The target is the ethyl tert-butyl ether degradation protein EthD from Sordariales.

Target sequence: MASDTLTFLYPNDSQAGYDMDYLIDKHMPMIQSRWNRSGLTSWAVTNFTPDPEGMPPVYAFAANLIWDKKESLSEALGGGDLDSIVNDMTDFNKKKPIILVGDTVGKTL

Starting nanobody, numbered sequentially along the chain: EVQLVESGGGLVQAGGSLRLSCAASGSISRILAMGWYRQAPGKQRVVVASILSDGTAGYSNSVKGRFTISRDNAKNTVYLQMNSLKPEDTAVYYCWLFLRDGFLYWGQGTQVTVSS

Backbone model:
């Protein structure tokens, strides 16, 4: 079965007030501890940088979460932990991310 | 604002069936996922089933093979067909709705009671 991804795109907005230390040190580890038993295999946070002309990116950060199969992502979203994860998002920023569900359709070995 | 209304709960004997419905109304943006969890008195909420917008379903091990989740995207409605019910299925069943823009909504719950 194909791996599933959940991607959070955080808008680059001066009013967002992102706490990156909290995101990396508290929020993502909490997600890992809660969703590891639902098949979450890895996570990564990507900081986006300005273009060569110095223009800020449209999105400030992305968090990518990878599951071992699509049914596992469904089960994770249906668990009792989703509410606490969503509420914890308000503890480190004032603006909700855009959330995308995806499949990995190509990769290198 | 989004509202979720569950229906279909009730009292049923062990081995019986119930079908839960949850209709979403209001300002509904693109749905990412819908599903059900349940909570028995004094217990924490536990997953029952979930369904993604493409129809991919996930189930807890305790209900797999007995429960079937489905959705009607045109009506923003999720269903839970519960067969071969057991007393341990007794709980308040809540639906939930997760939108692409990060909003998560919960229903008020519907009681399911399975007598032995």
């Amino acid at each position: 079965m194909a791996s599933d991804t959940l991607t959070f795109l955080y808008p680059n907005d001066s009013q967002a007030g992102y706490d990156m230390d909290y995101l990396i040190d508290k929020h993502m580890p909490m997600i890992q501890s809660r969703w590891n038993r639902s098949g979450l295999t890895s996570w990564a946070v990507t900081n986006f940088t300005p273009d060569p002309e110095g223009m800020p990116p449209v999105y400030a950060f992305a968090a990518n979460l990878i599951w071992d199969k699509k049914e596992s992502l469904s089960e994770a979203l249906g668990g009792g932990d989703l509410d606490s994860i969503v509420n914890d998002m308000t503890d480190f920023n004032k603006k909700k991310p855009i959330i995308l569900v995806g499949d990995t359709v190509g990769k290198t070995l | 604002e989004v509202q979720l209304v569950e229906s279909g709960g009730g009292l049923v004997q062990a081995g019986g069936s119930l079908r839960l419905s949850c209709a979403a109304s209001g300002s509904i943006s693109r749905i990412l996922a819908m599903g059900w969890y349940r909570q028995a008195p004094g217990k924490q909420r536990v997953v029952v089933a979930s369904i993604l917008s493409d129809g991919t379903a996930g189930y807890s091990n305790s209900v797999k093979g007995r429960f079937t989740i489905s959705r009607d995207n045109a009506k923003n409605t999720v269903y839970l067909q519960m067969n071969s019910l057991k007393p341990e299925d007794t709980a308040v069943y809540y639906c939930w709705l997760f939108l692409r823009d990060g909003f998560l909504y919960w229903g008020q719950g519907t009681q399911v009671t399975v007598s032995s």

All structures and binding effects described here were computed, and none were measured.

## Variant 1: L52Y

L52Y changed CDR2 of the starting nanobody, which had no reliable pose from which to read contacts. Predicted binding was weaker. The variant also lacked a dependable pose, leaving the loss unexplained, and the start remained the incumbent.

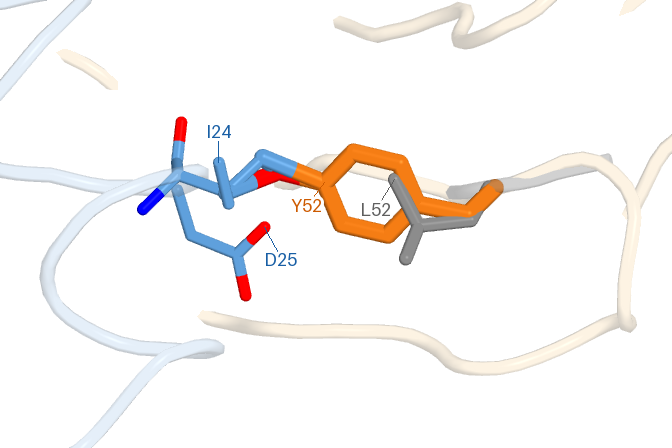
L52Y near target I24 and D25, with the old binder laid onto the new pose (old side chain gray, new one orange, target residues blue). Throughout, dashed lines are the polar contacts of just the one model drawn; a bond that most other predictions lack is treated as absent in the text.

## Variant 2: F103Q

F103Q replaced a CDR3 phenylalanine whose contacts were likewise unknown. This variant was predicted to bind better and became the incumbent. A pose emerged in which Q103 grazed target K96. A polar amide may suit that charged neighbour better, though so light a contact explains little.

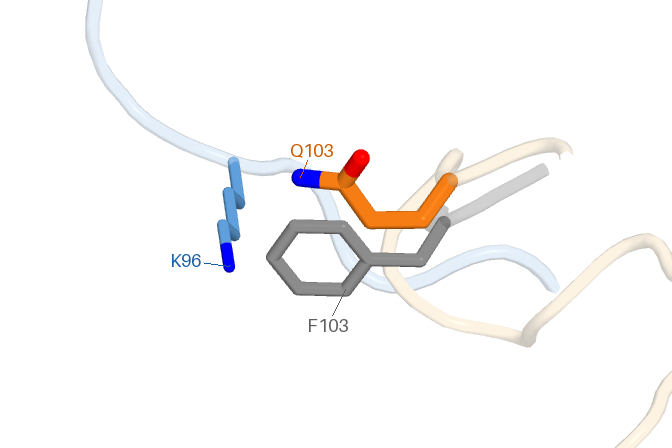
F103Q with target K96.

## Variant 3: G58Y

G58Y added a side chain in CDR2, where the glycine backbone hydrogen-bonded to target S74. Predicted binding improved, and the substitution was kept. Y58 lay against target S74 and E75, probably covering helix surface that glycine could not reach.

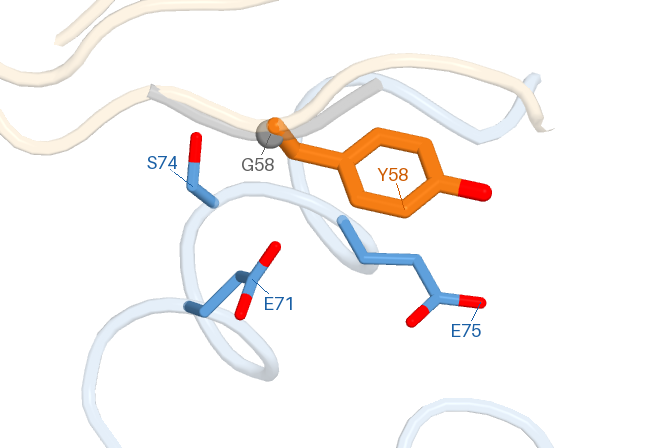
G58Y with target E71, S74 and E75.

## Variant 4: W96F and G102V

Both substitutions fell in CDR3, where W96 rested on target L77 and G78, and G102 brushed target V86 and I99. The variant was predicted to bind far worse and was dropped. No credible pose remained. The smaller ring or the added bulk at 102 could have been responsible.

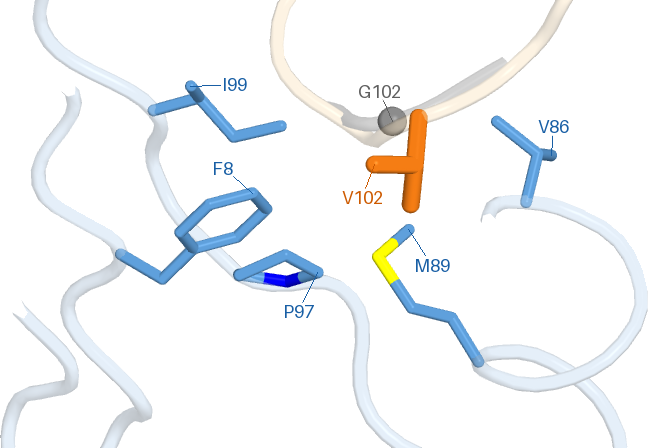
G102V laid onto the earlier pose, near target V86, P97 and I99.

## Variant 5: S50A

S50A removed the hydroxyl from a CDR2 serine that hydrogen-bonded to both the side chain and backbone of target S74. Predicted binding was much weaker, so serine stayed. The pose became uncertain, suggesting that the hydroxyl helped position CDR2 on the helix.

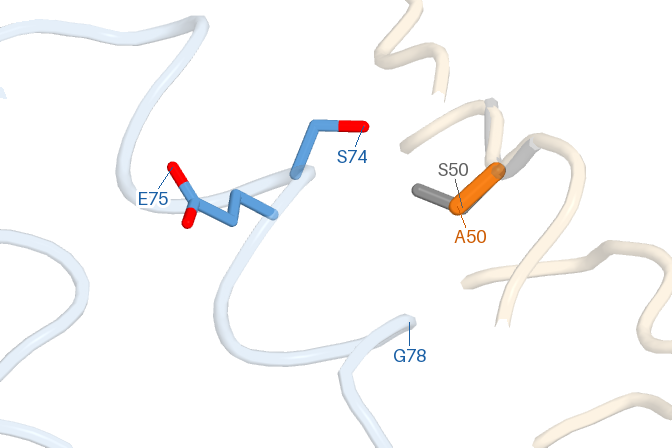
S50A laid onto the earlier pose, with target S74, E75 and G78.

## Variant 6: S50I and R100T

S50I changed the same serine, while R100T replaced a CDR3 arginine that lay along target I98 and I99 and shared a backbone hydrogen bond with I99. The pair was predicted to bind far more weakly and was discarded. It gave no reliable pose. Given S50A, losing the hydroxyl may have sufficed, so the threonine could not be judged.

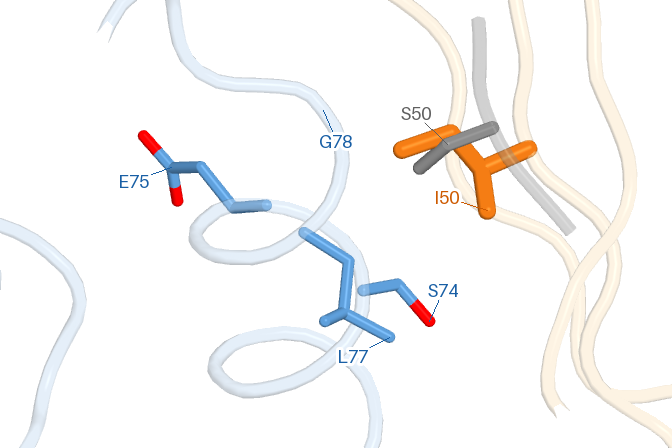
S50I with target S74, E75, L77 and G78.

## Variant 7: G102R

G102R put a long, charged side chain where glycine lightly contacted target V86 and I99. Predicted binding was sharply reduced, and the incumbent stood. The nanobody no longer had a clear placement. As may have happened with valine, a side chain probably crowded the target or distorted the loop.

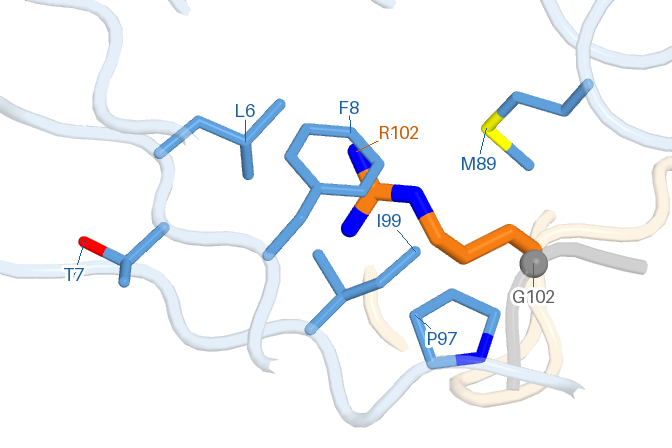
G102R laid onto the earlier pose, near target F8, M89, P97 and I99.

## Variant 8: T56D and R100Y

T56D changed a CDR2 threonine that touched target K70 and hydrogen-bonded through its backbone to S74. R100Y replaced the arginine beside the target's I98–I99 strand. Predicted binding was stronger, and both were carried forward.

Y100 kept the backbone bond and rested on target I99, while binder Q103 settled against target K96. D56 hydrogen-bonded to target S74 but sat near the like charges of D4 and E71. An aromatic ring plausibly suited the hydrophobic strand, although neither substitution was tested alone.

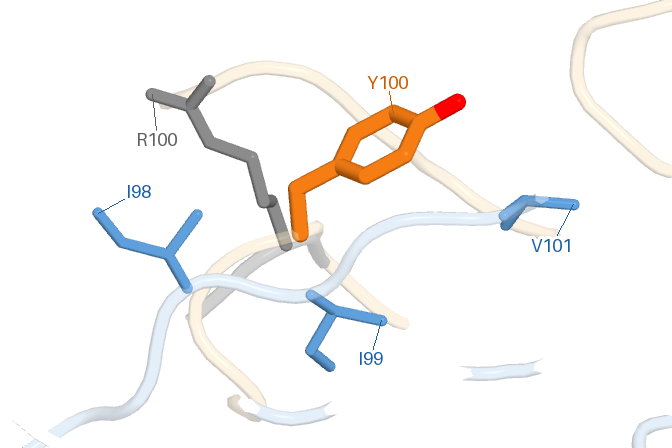
R100Y with target I98, I99 and V101.

## Variant 9: D56Y and D101N

D56Y replaced that aspartate beside target E71 and S74, and D101N neutralized a CDR3 aspartate that formed a salt bridge with target K96. The variant was predicted to bind worse and was not kept.

Y56 contacted target K70 and E71, hydrogen-bonding to the latter. N101 still touched target K96, and binder Q103 gained a hydrogen bond to it, but the salt bridge was gone. That loss may have outweighed the new contacts.

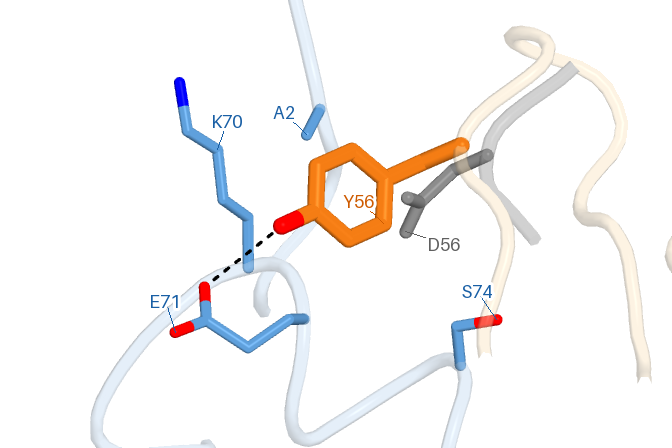
D56Y with target K70, E71 and S74.

## Variant 10: L32W

L32W enlarged a CDR1 leucine nestled against target I99 and V101. Predicted binding fell steeply, and leucine was retained. No trustworthy pose was left, probably because the indole was too large for this hydrophobic site.

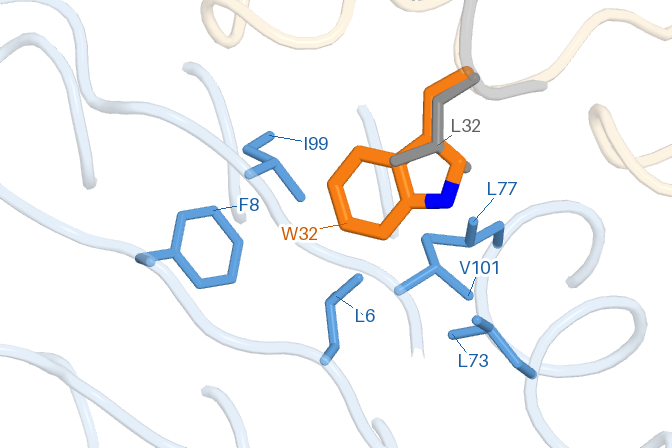
L32W laid onto the earlier pose, with target L73, L77, I99 and V101.

## Variant 11: D101I

D101I changed only the aspartate paired with target K96. This variant was predicted to bind much more weakly and was set aside.

I101 merely skimmed target K96 and P97. Binder L52 gained contact with target L77 and binder D56 with S74, while binder W96 lost L77. Both replacements at 101 had removed the salt bridge, which suggested that the negative charge mattered.

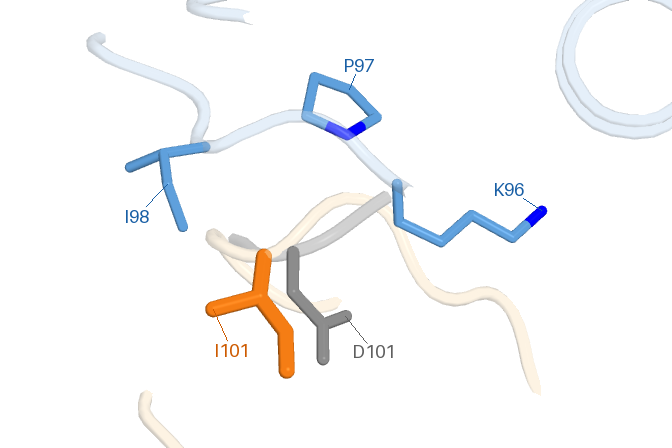
D101I with target K96, P97 and I98.

## Variant 12: L52Q

L52Q put an amide in place of the CDR2 leucine that now lay against target L73 and S74. Predicted binding was far weaker, leaving the incumbent unchanged. The pose could no longer be assigned. Together with the tyrosine result, this suggested a preference for a medium-sized aliphatic side chain.

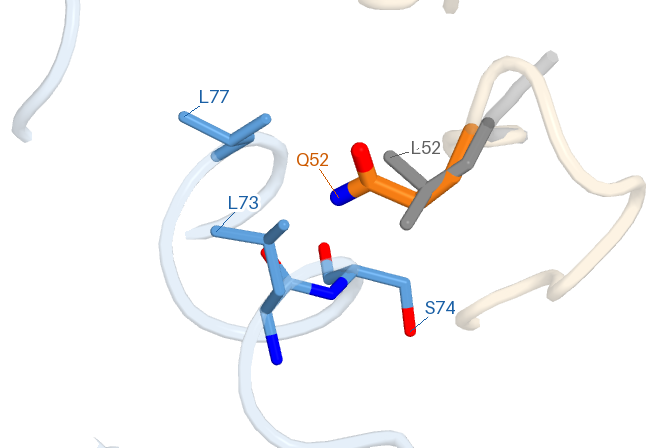
L52Q laid onto the earlier pose, with target L73, S74 and L77.

## Variant 13: W96L

W96L shrank the tryptophan that spanned target L77, G78 and L82. The variant was predicted to bind far worse, and tryptophan stayed. As in the variant carrying W96F, no convincing pose survived. The broad indole probably covered this patch or supported CDR3 in a way leucine could not.

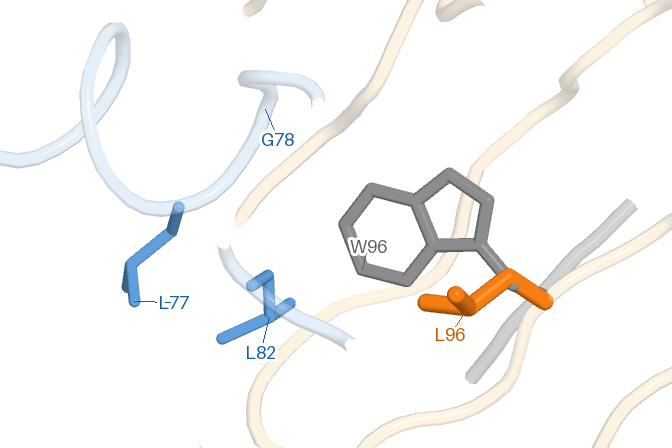
W96L with target L77, G78 and L82.

## Variant 14: D56K and Y58L

D56K reversed the charge of the aspartate that hydrogen-bonded to target S74 near D4 and E71. Y58L replaced the tyrosine lying on target S74 and E75. The pair was predicted to bind more tightly and became the incumbent.

K56 only grazed target E71 and S74, and L58 kept contact with E75. Binder G102 and Q103 gained hydrogen bonds to target N93, as did framework W106 to target D83. Meanwhile, binder V47 lost target G78, binder W96 lost L77, and binder S50 lost its bond to the S74 backbone. Relief of charge repulsion may have helped, but the two substitutions and the wider shift could not be separated.

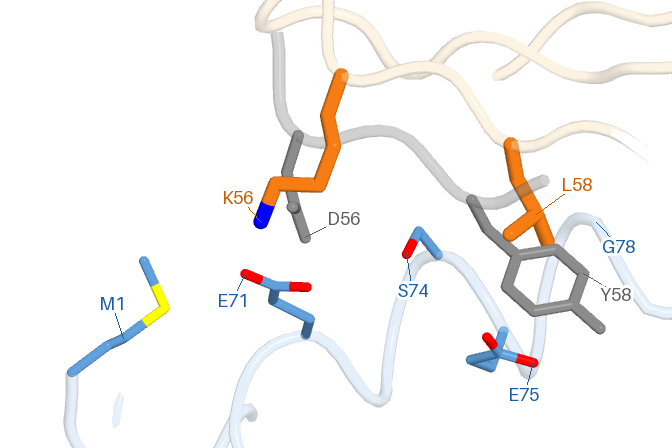
D56K and Y58L with target E71, S74 and E75.

## Variant 15: F98R and Q103R

These substitutions put two arginines into CDR3. F98 had contacted target L77, L82, V86 and I99, and Q103 had hydrogen-bonded to the backbone of target N93. Predicted binding was greatly reduced, and neither was kept. No dependable pose resulted. Placing a charge in the hydrophobic site of F98 was the likelier cause, though R103 may have contributed.

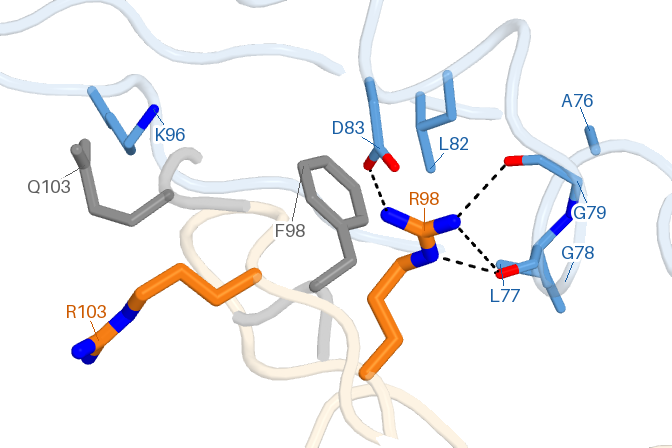
F98R and Q103R with target L77, L82, D83 and K96.

## Variant 16: L52I and L104P

L52I altered the leucine against target S74 and L77, and L104P replaced a CDR3 leucine touching target L82, D83 and V86. The variant was predicted to bind much worse and was dropped.

I52 kept both contacts, whereas P104 reached only target V86. Proline, which also constrains the backbone, was therefore the more probable cause.

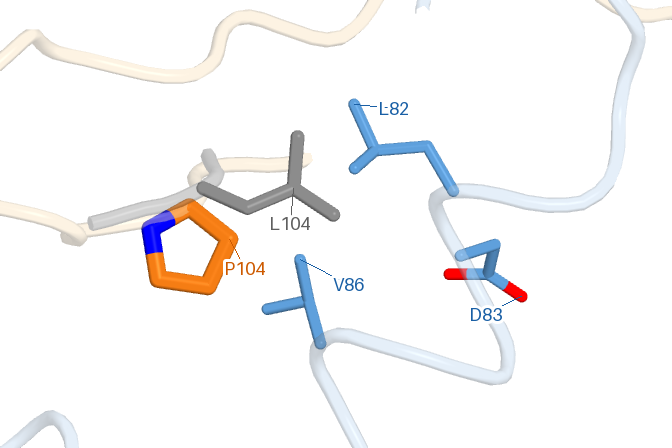
L104P with target L82, D83 and V86.

## What this target wants

Variant 14 was the best design overall, carrying T56K, G58L, R100Y and F103Q relative to the start. It was predicted to bind far better than the starting nanobody, with moderate confidence in the modelled interface.

Final sequence: EVQLVESGGGLVQAGGSLRLSCAASGSISRILAMGWYRQAPGKQRVVVASILSDGKALYSNSVKGRFTISRDNAKNTVYLQMNSLKPEDTAVYYCWLFLYDGQLYWGQGTQVTVSS

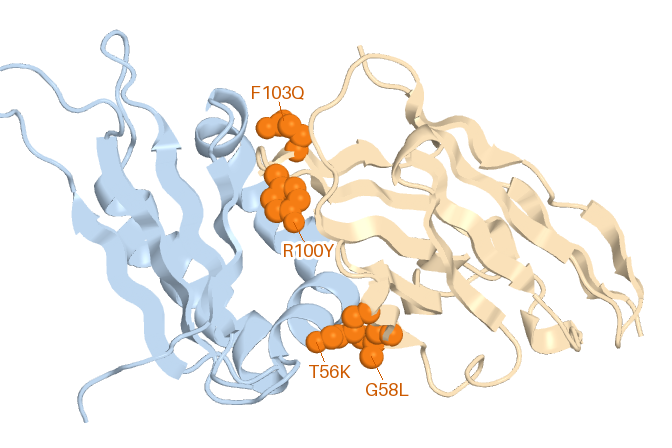
The final complex, with the target pale blue, the binder pale orange and the side chains that differ from the start as orange spheres.

The predictions favor a well-fitted hydrophobic surface over the target's helical L77, L82 and V86 and its strand residues I99 and V101. Binder L32, L52, W96, F98 and L104 supplied most of it, with aromatic rings at 96 and 98 and leucines at the other three. Binder Y100 added a backbone hydrogen bond to the strand.

Around that core, the predictions favor glycine at binder 102, glutamine at 103 near target N93, and W106 beside target D83. They also favor serine at binder 50 and aspartate at 101, although their hydrogen bonds and salt bridge were seen in earlier poses and were not among the final contacts. Binder 58 appeared to benefit from a side chain reaching target E75. Lysine at 56 was compatible with the acidic neighbourhood, but was never tested alone.

The predictions argue against enlarging binder 32, adding a side chain at 102, shrinking 96, making 52 polar, or removing the hydroxyl at 50 or the charge at 101. On the less certain evidence of paired substitutions, they also disfavor a charge at 98 and proline at 104.